Target, a tail assembly chaperone from Streptomycetaceae: MSEHVQPLEAEDFDAWVSETNANIRPASIKIGGTVHVMPVGVPIAFTLQTRRLADREDVGALRTILVPIFGEQALDAWESTSPFGTEALPVLLRWCGANMAKPGSMSIAEAAASVEEDDAGKAPKNRAEKRAAAKKTKSSGKRS

Starting binder, a 64-residue minibinder: MINIKKILLALLSMNAKGFAQLKKAIRNLSGVSEEEKKELIDYAEKFFSEIVKYFMKKIKKYES

Computed backbone of the complex, before any changes:
């Protein structure tokens, strides 16, 4: 005779998630001939792994941070086949962040432009274009 | 050359979105006092700020 407390009947969390997400169409992207469906929302595991590994600089840390988004199978395949180089990775990551937060909010072309703006913003910091924009926004508060 | 700065900036952007979602979830909790919510949000912001600290140090290393 068992004297242990019997647990309550399990509630079906998977069914709840499926019903809750029924009206959300997750974003997807084709990489190396395979379609990858993005999580809806930025996974908590991603933010936790990023914090845990924030002081690391090795490729293994990067892989571990990305597992919650892509899964081990996709990362293993990409490590062996290299379907894109490091020049494309920032574009992919920008696209992923936007589309996990709000599916459909950013195209690949827009993600690429976002990455290029970051590079140009660094480069033209002291250019006439940047200086002119800073004067417009700061003319009432600062003199230079 | 390697675009490590661009990768790190993209990762920061992704984490900012994740922490924004976490803080929104905390604000929407029922049965939790506003003081407890503030403590949880402050804690989450501390964790995110440490990510920013380490990543900005790395980014500065590659901007040179």
């Amino acid at each position: 005779m068992s004297e242990h407390v019997q647990p309550l009947e399990a509630e079906d969390f998977d069914a709840w998630v499926s019903e809750t997400n029924a009206n959300i169409r997750p974003a997807s992207i084709k990489i190396g001939g395979t379609v990858h469906v993005m999580p809806v929302g930025v996974p908590i595991a991603f933010t936790l792994q990023t914090r845990r590994l924030a002081d690391r600089e090795d490729v293994g840390a990067l892989r571990t941070i990305l597992v919650p988004i892509f899964g081990e199978q996709a990362l293993d395949a990409w490590e062996s086949t290299s379907p894109f180089g490091t020049e494309a990775l920032p574009v992919l990551l920008r696209w992923c962040g936007a589309n996990m937060a709000k599916p459909g909010s950013m195209s690949i072309a827009e993600a690429a432009a976002s990455v290029e703006e970051d590079d140009a913003g660094k480069a033209p910091k002291n250019r006439a274009e940047k200086r002119a924009a800073a004067k417009k926004t700061k003319s009432s508060g600062k003199r230079s | 050359m390697i675009n490590i700065k661009k990768i790190l900036l993209a990762l920061l952007s992704m984490n900012a979105k994740g922490f924004a979602q976490l803080k929104k979830a905390i604000r929407n909790l029922s049965g939790v006092s506003e003081e407890e919510k503030k403590e949880l949000i402050d804690y989450a912001e501390k964790f995110f700020s440490e990510i920013v600290k380490y990543f900005m140090k790395k980014i500065k290393k590659y901007e040179s």

The binder began with two helices against the target. Helix 1 lay across a largely nonpolar patch that included the target's F46, L89, P90 and L93. Helix 2 ran past the target's T50, R51 and A54 to the loop at D55 to E57. All structures and binding outcomes here were computed, not measured. Each variant was compared with the parent, the best design up to that point.

## Variant 1: position 10

Swapping A to L at position 10 gave a poorer predicted binder. Alanine sat against the target's L93 and R94, and leucine also reached P90. Meanwhile the binder's K6, L9 and K17 each lost a contact, suggesting that the extra bulk pushed helix 1 out of place.

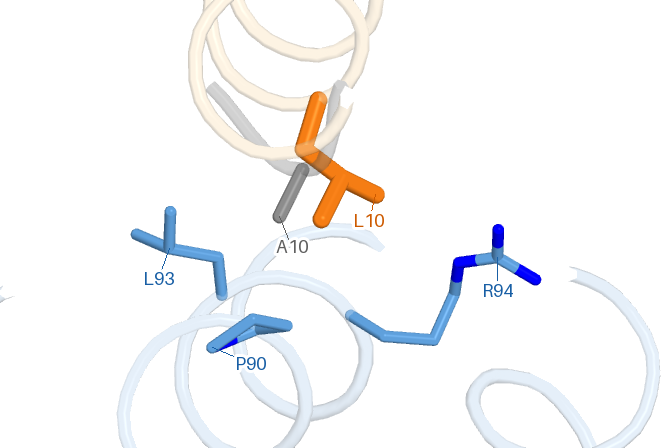
A to L at position 10, with the old side chain in gray, the new one in orange and the target's P90, L93 and R94 in blue. Each close-up shows one of several predicted models, with close polar atoms joined by dashes; the text follows the consensus of the predictions, so the two can differ.

## Variant 2: positions 6, 47 and 55

With K to H at position 6, F to E at 47 and F to G at 55, predicted affinity fell sharply. The original residues had lain against the target's P90, V115 and D119 (position 6), R51 (47), and T50 and A54 (55). The variant could not be placed reliably, so the damage could not be traced to one swap.

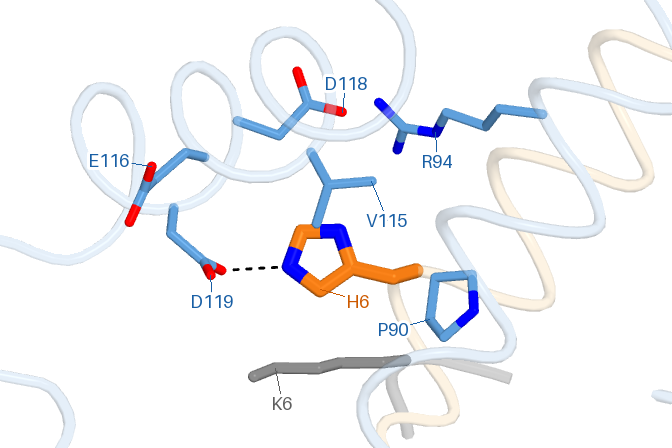
K to H at position 6, with the target's P90, V115 and D119.

## Variant 3: positions 3 and 17

N to L at position 3 and K to I at 17 raised predicted affinity. Asparagine had made no lasting contact, whereas leucine settled against the target's G85, T86, E87 and P90. Isoleucine kept the contact with the target's G97 and traded A98 and A101 for V42. Nonpolar packing at both ends of the patch plausibly helped, though the swaps were not tested apart. This variant became the parent.

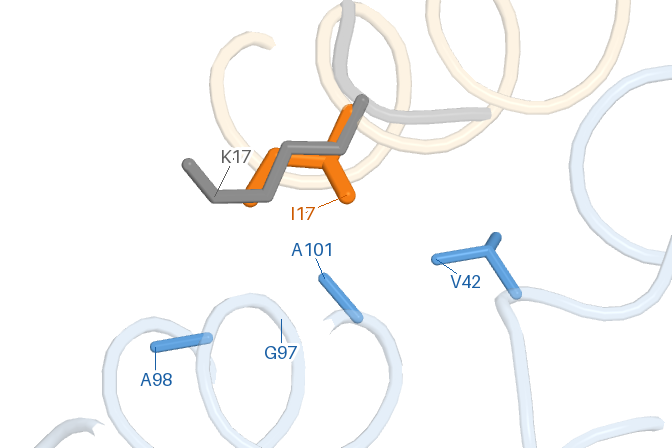
K to I at position 17, with the target's V42, G97, A98 and A101.

## Variant 4: positions 4, 14 and 61

Predicted affinity rose with I to M at position 4, M to I at 14 and K to R at 61. Isoleucine 14 kept methionine's contacts with the target's F46 and L93 and added V42, so a stiffer, branched side chain may have suited that surface. Arginine preserved the salt bridge to the target's E57, and position 4 stayed off the interface. All three swaps were carried forward, with their separate contributions unknown.

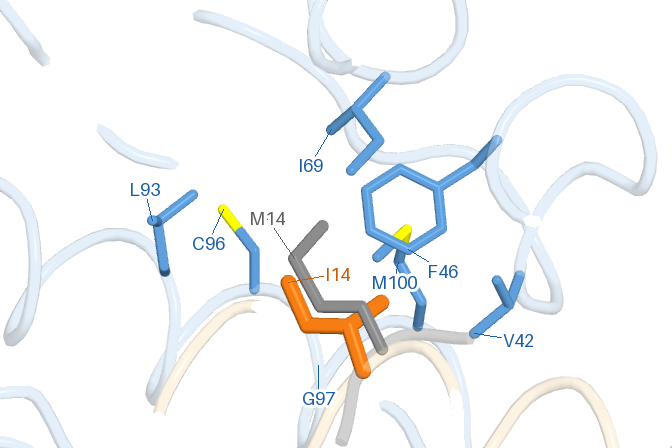
M to I at position 14, with the target's V42, F46 and L93.

## Variant 5: positions 7 and 45

Combining I to W at position 7 with E to D at 45 lowered predicted affinity. Tryptophan retained isoleucine's contacts with the target's L89 and P90, reached L62 and T86, and hydrogen-bonded to the T86 backbone. Position 45 had no steady contact either way. The added contacts did not explain the loss.

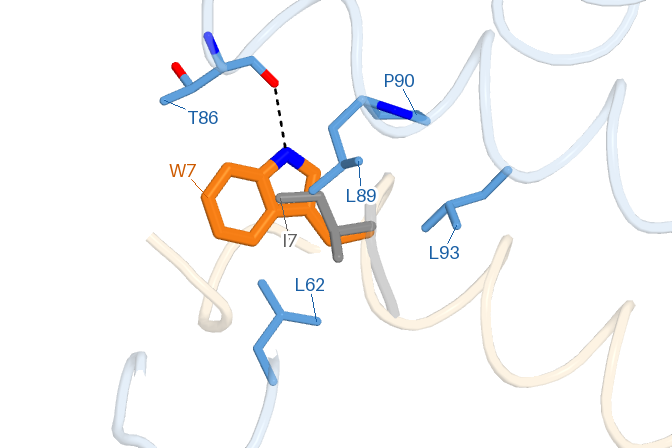
I to W at position 7, with the target's L62, T86, L89 and P90.

## Variant 6: positions 1, 6 and 52

M to N at position 1, K to I at 6 and V to Q at 52 made a poorer predicted binder. Of these positions, only 6 engaged the target. Lysine had rested on the target's P90 and V115 and formed salt bridges with E116 and D119. Isoleucine still touched P90 and D119 but offered that acidic patch no charge, a plausible cause.

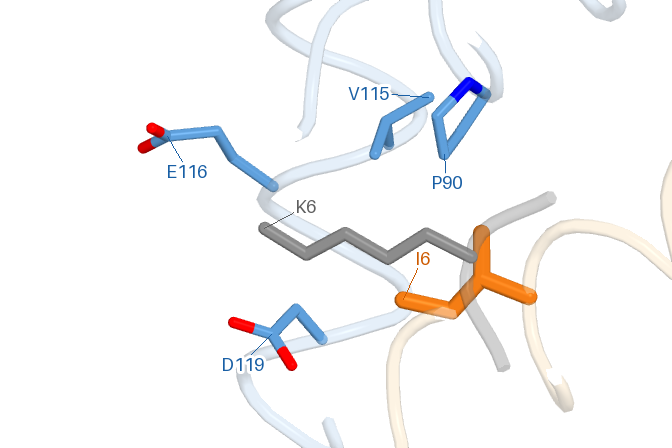
K to I at position 6, with the target's P90, V115, E116 and D119.

## Variant 7: position 6

Predicted affinity was lower with K to Y at position 6 alone. Tyrosine packed against the target's P90, D118 and D119 and hydrogen-bonded to D119, but the salt bridges were gone, and the binder's L3, L9 and A10 each lost a contact. A neutral ring seemed a poor substitute for a flexible, positively charged chain.

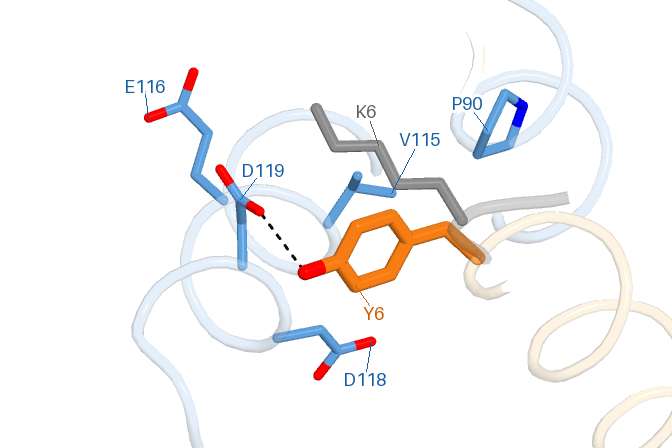
K to Y at position 6, with the target's P90, E116, D118 and D119.

## Variant 8: positions 19, 48 and 58

F to Y at position 19, F to M at 48 and K to F at 58 produced a much poorer predicted binder. Position 19 still met the target's T47, and 48 remained off the interface. Lysine 58 had donated hydrogen bonds to the target's backbone at A54 and R56, which a phenylalanine side chain cannot do. The binder's F47, E50 and Y54 also lost contacts, so helix 2 may have been unsettled more widely.

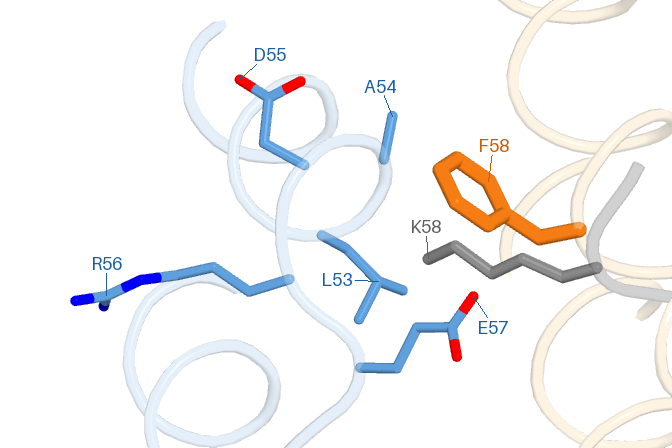
K to F at position 58, with the target's A54, R56 and E57.

## Variant 9: positions 1, 7 and 50

Predicted affinity fell steeply with M to T at position 1, I to W at 7 and E to W at 50. No dependable binding arrangement emerged. Bulky rings had replaced an isoleucine lying on the target's L89 and P90 and a glutamate paired with its R51. Either crowding or the lost charge could have contributed.

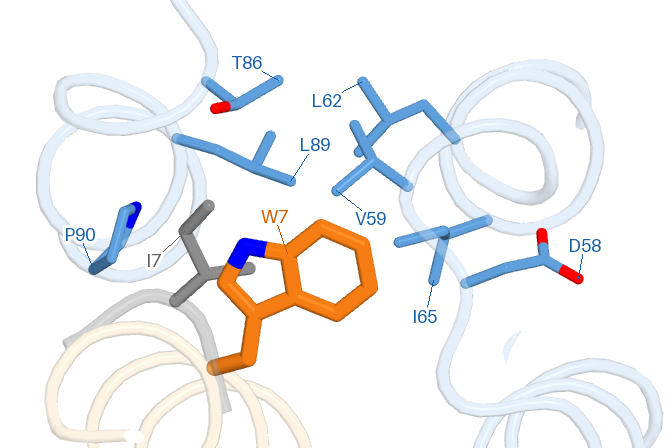
I to W at position 7, with the target's L62, T86, L89 and P90.

## Variant 10: positions 5 and 45

K to F at position 5, with E to D at 45, left predicted affinity lower. Lysine had only grazed the target's D118 and D119, and phenylalanine merely brushed K122. Removing a positive charge near acidic residues may have mattered, but the swap at 45, shared with variant 5, could not be excluded.

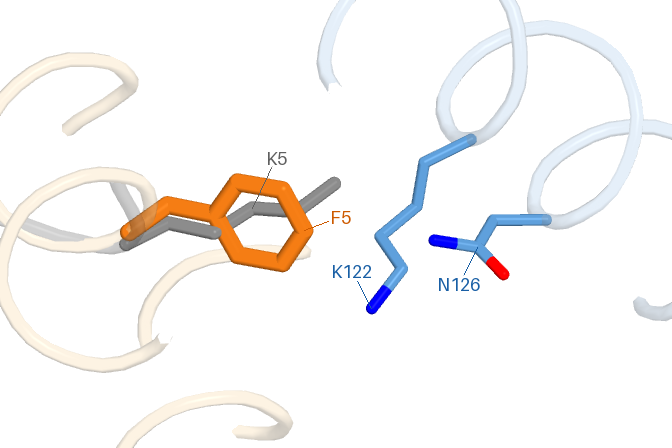
K to F at position 5, with the old binder overlaid on the new pose and the target's K122 and N126 drawn.

## Variant 11: positions 6, 41 and 45

The variant with K to T at position 6, I to K at 41 and E to Q at 45 was a poorer predicted binder. Threonine touched the target's P90 and hydrogen-bonded to D119 but could form no salt bridge, and the binder shifted on the target. Positions 41 and 45 made no steady contact. The result again fitted a preference for lysine at 6.

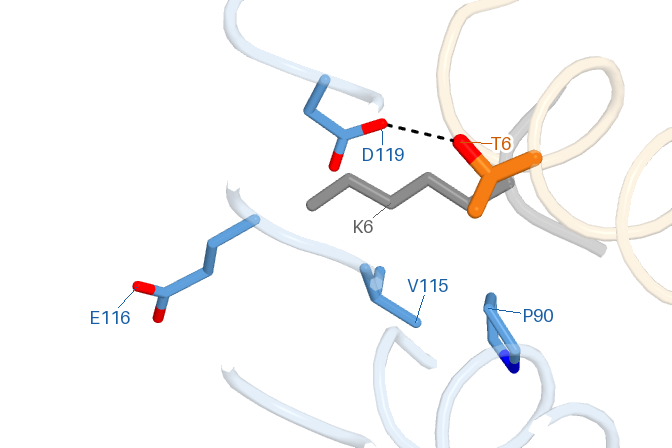
K to T at position 6, with the target's P90, V115, E116 and D119.

## Variant 12: position 55

F to L at position 55 reduced predicted affinity. Phenylalanine had covered the target's T50 and A54, while leucine scarcely reached T50, and the binder's L11 lost contact with the target's L93. Leucine was probably too short to fill this space.

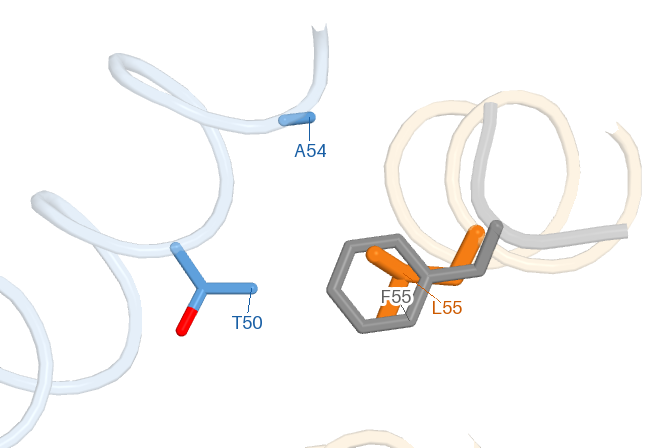
F to L at position 55, with the target's T50 and A54.

## Variant 13: positions 9, 55 and 62

Predicted affinity was essentially unchanged by L to I at position 9, F to Y at 55 and Y to H at 62. Isoleucine still met the target's D118, and histidine kept the hydrogen bond to E57. Tyrosine 55 lost the target's A54 but stayed on T50, suggesting that an aromatic ring supplied the reach leucine had lacked. The parent was retained.

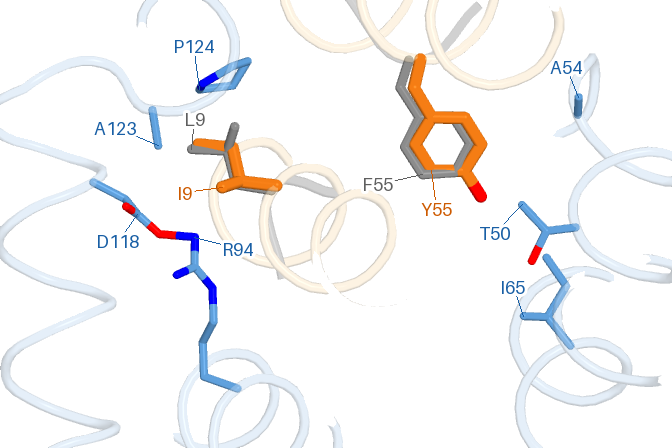
L to I at position 9 and F to Y at 55, with the target's T50, A54 and D118.

## Variant 14: positions 9 and 15

After L to F at position 9 and N to M at 15, predicted affinity fell. Position 9 remained against the target's D118. Methionine kept asparagine's contacts with the target's F46 and T50 and added T47, but gave up the hydrogen bond to T50. The binder's I51 also lost touch with that threonine, whose hydroxyl may have been better served by a small polar partner.

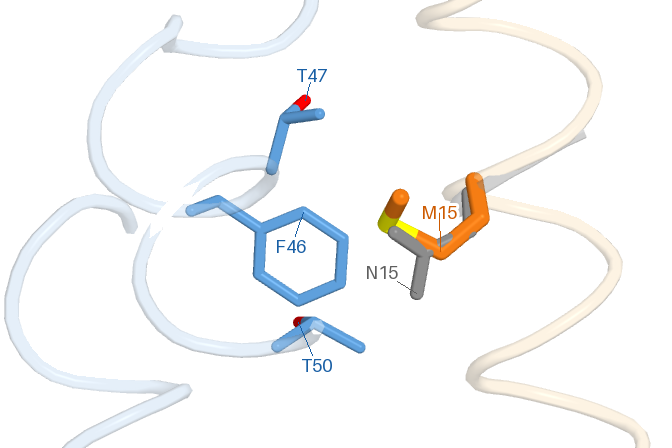
N to M at position 15, with the target's F46, T47 and T50.

## Variant 15: positions 23, 50 and 58

K to Y at position 23, E to Q at 50 and K to W at 58 yielded a poorer predicted binder. Glutamine reduced the salt bridge with the target's R51 to a neutral hydrogen bond. Tryptophan lay against the target's E57 and D58 without lysine's backbone hydrogen bonds. Either loss could have been responsible, while position 23 stayed clear of the target.

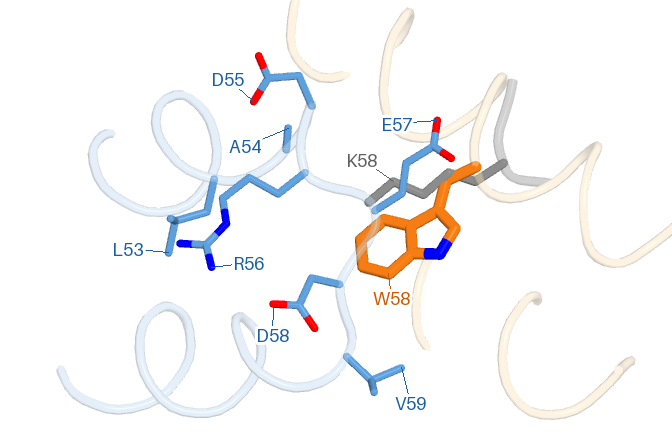
K to W at position 58, with the target's A54, R56, E57 and D58.

## Variant 16: position 58

K to R at position 58 left predicted affinity about level, and the swap was not kept. Arginine lost the hydrogen bond to the target's A54 backbone but kept the one to R56 and still lay against E57. Alongside the aromatic swaps here, this suggested that the loop suited a long, positively charged donor.

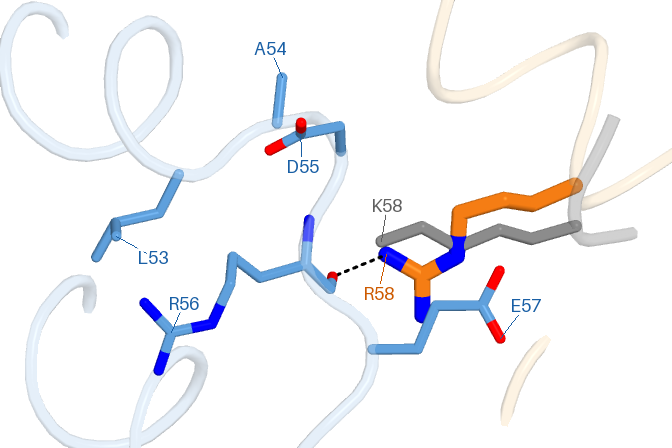
K to R at position 58, with the target's A54, R56 and E57.

## Variant 17: positions 10, 14 and 15

Predicted affinity was far lower with A to H at position 10, I to L at 14 and N to Q at 15. Histidine reached the target's P90, as leucine had in variant 1. Leucine 14 kept the target's F46 but exchanged V42 and L93 for C96, and glutamine added hydrogen bonds to T47 and the F46 backbone. The binder's L3 and K6 lost contacts, so the reshaped face may have lifted the start of helix 1.

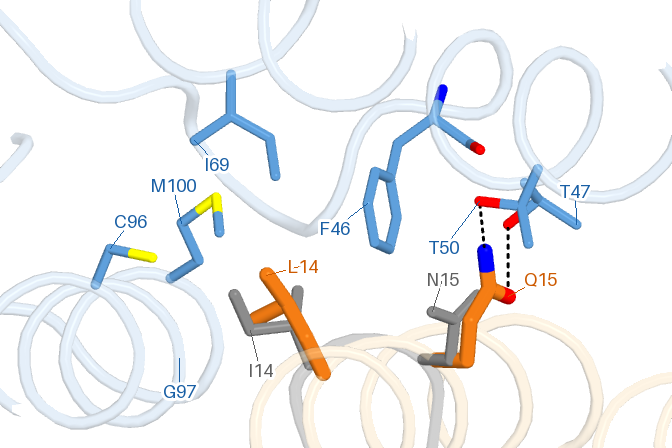
I to L at position 14 and N to Q at 15, with the target's F46, T47, T50 and C96.

## Variant 18: position 1

M to H at position 1 made no appreciable difference to predicted affinity, and the parent stood. Neither residue held a contact with the target. The binder's K6 lost its salt bridge to the target's D119, and L9 its contact with D118, so neither interaction appeared essential by itself.

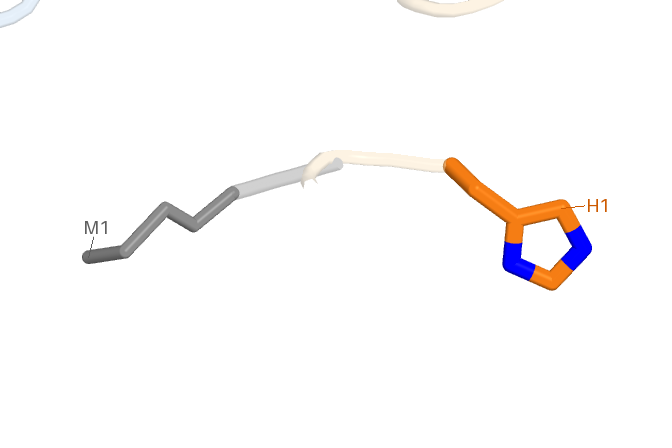
M to H at position 1, with the old binder overlaid on the new pose and no target residue near enough to draw.

## Variant 19: position 47

F to L at position 47 gave a better predicted binder. Phenylalanine had touched the target's L48 and R51, whereas leucine touched only R51. A smaller side chain may have fitted more easily beside the arginine, but the contacts alone did not explain the gain. The swap was kept.

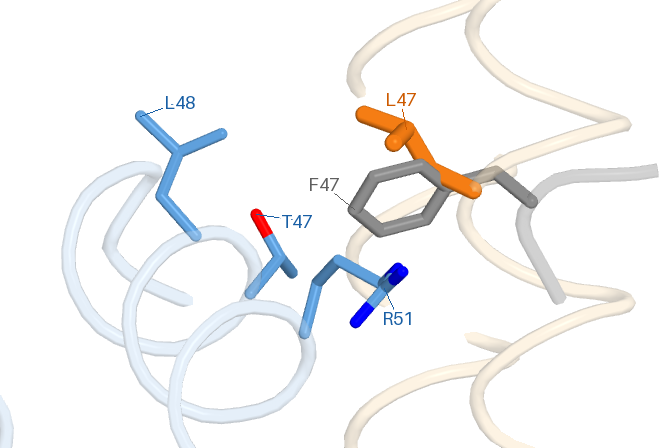
F to L at position 47, with the target's T47, L48 and R51.

## The resulting design

Variant 19 was the best overall, with a confidently modelled interface and far higher predicted affinity than the start. It carried L3 and I17 from variant 3, M4, I14 and R61 from variant 4, and L47.

Final binder: MILMKKILLALLSINAIGFAQLKKAIRNLSGVSEEEKKELIDYAEKLFSEIVKYFMKKIKRYES

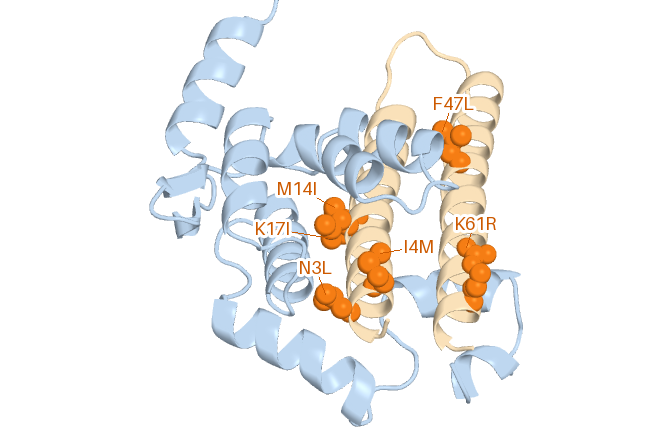
The final complex, with the target in pale blue, the binder in pale orange and the side chains that differ from the start as orange spheres.

On helix 1, the predictions favored aliphatic side chains along the target's nonpolar patch: leucine at 3 by P90, isoleucine at 7 on L89 and P90, and isoleucines at 14 and 17 by V42. The binder's L11, never varied, covered the target's F46 and L93. The predictions also favored a small alanine at 10, lysine at 6 among the target's acidic residues, and asparagine at 15 bonded to the target's T50.

On helix 2, they favored leucine at 47 and glutamate at 50 beside the target's R51, an aromatic ring at 55 over its T50, lysine or arginine at 58 against the loop backbone, and a positive charge at 61 for its E57. Single swaps supported the choices at 6, 10, 47, 55 and 58, while the rest depended on combined swaps and modelled contacts.

The changes to avoid were extra bulk at 10, loss of the lysine at 6 and a smaller side chain at 55. Less certainly, the predictions disfavored tryptophan at 7, longer residues at 15, loss of the charge at 50 and aromatic rings at 58. Larger side chains often touched more of this target while predicted affinity fell, so fit and complementary charge were better guides than added contact.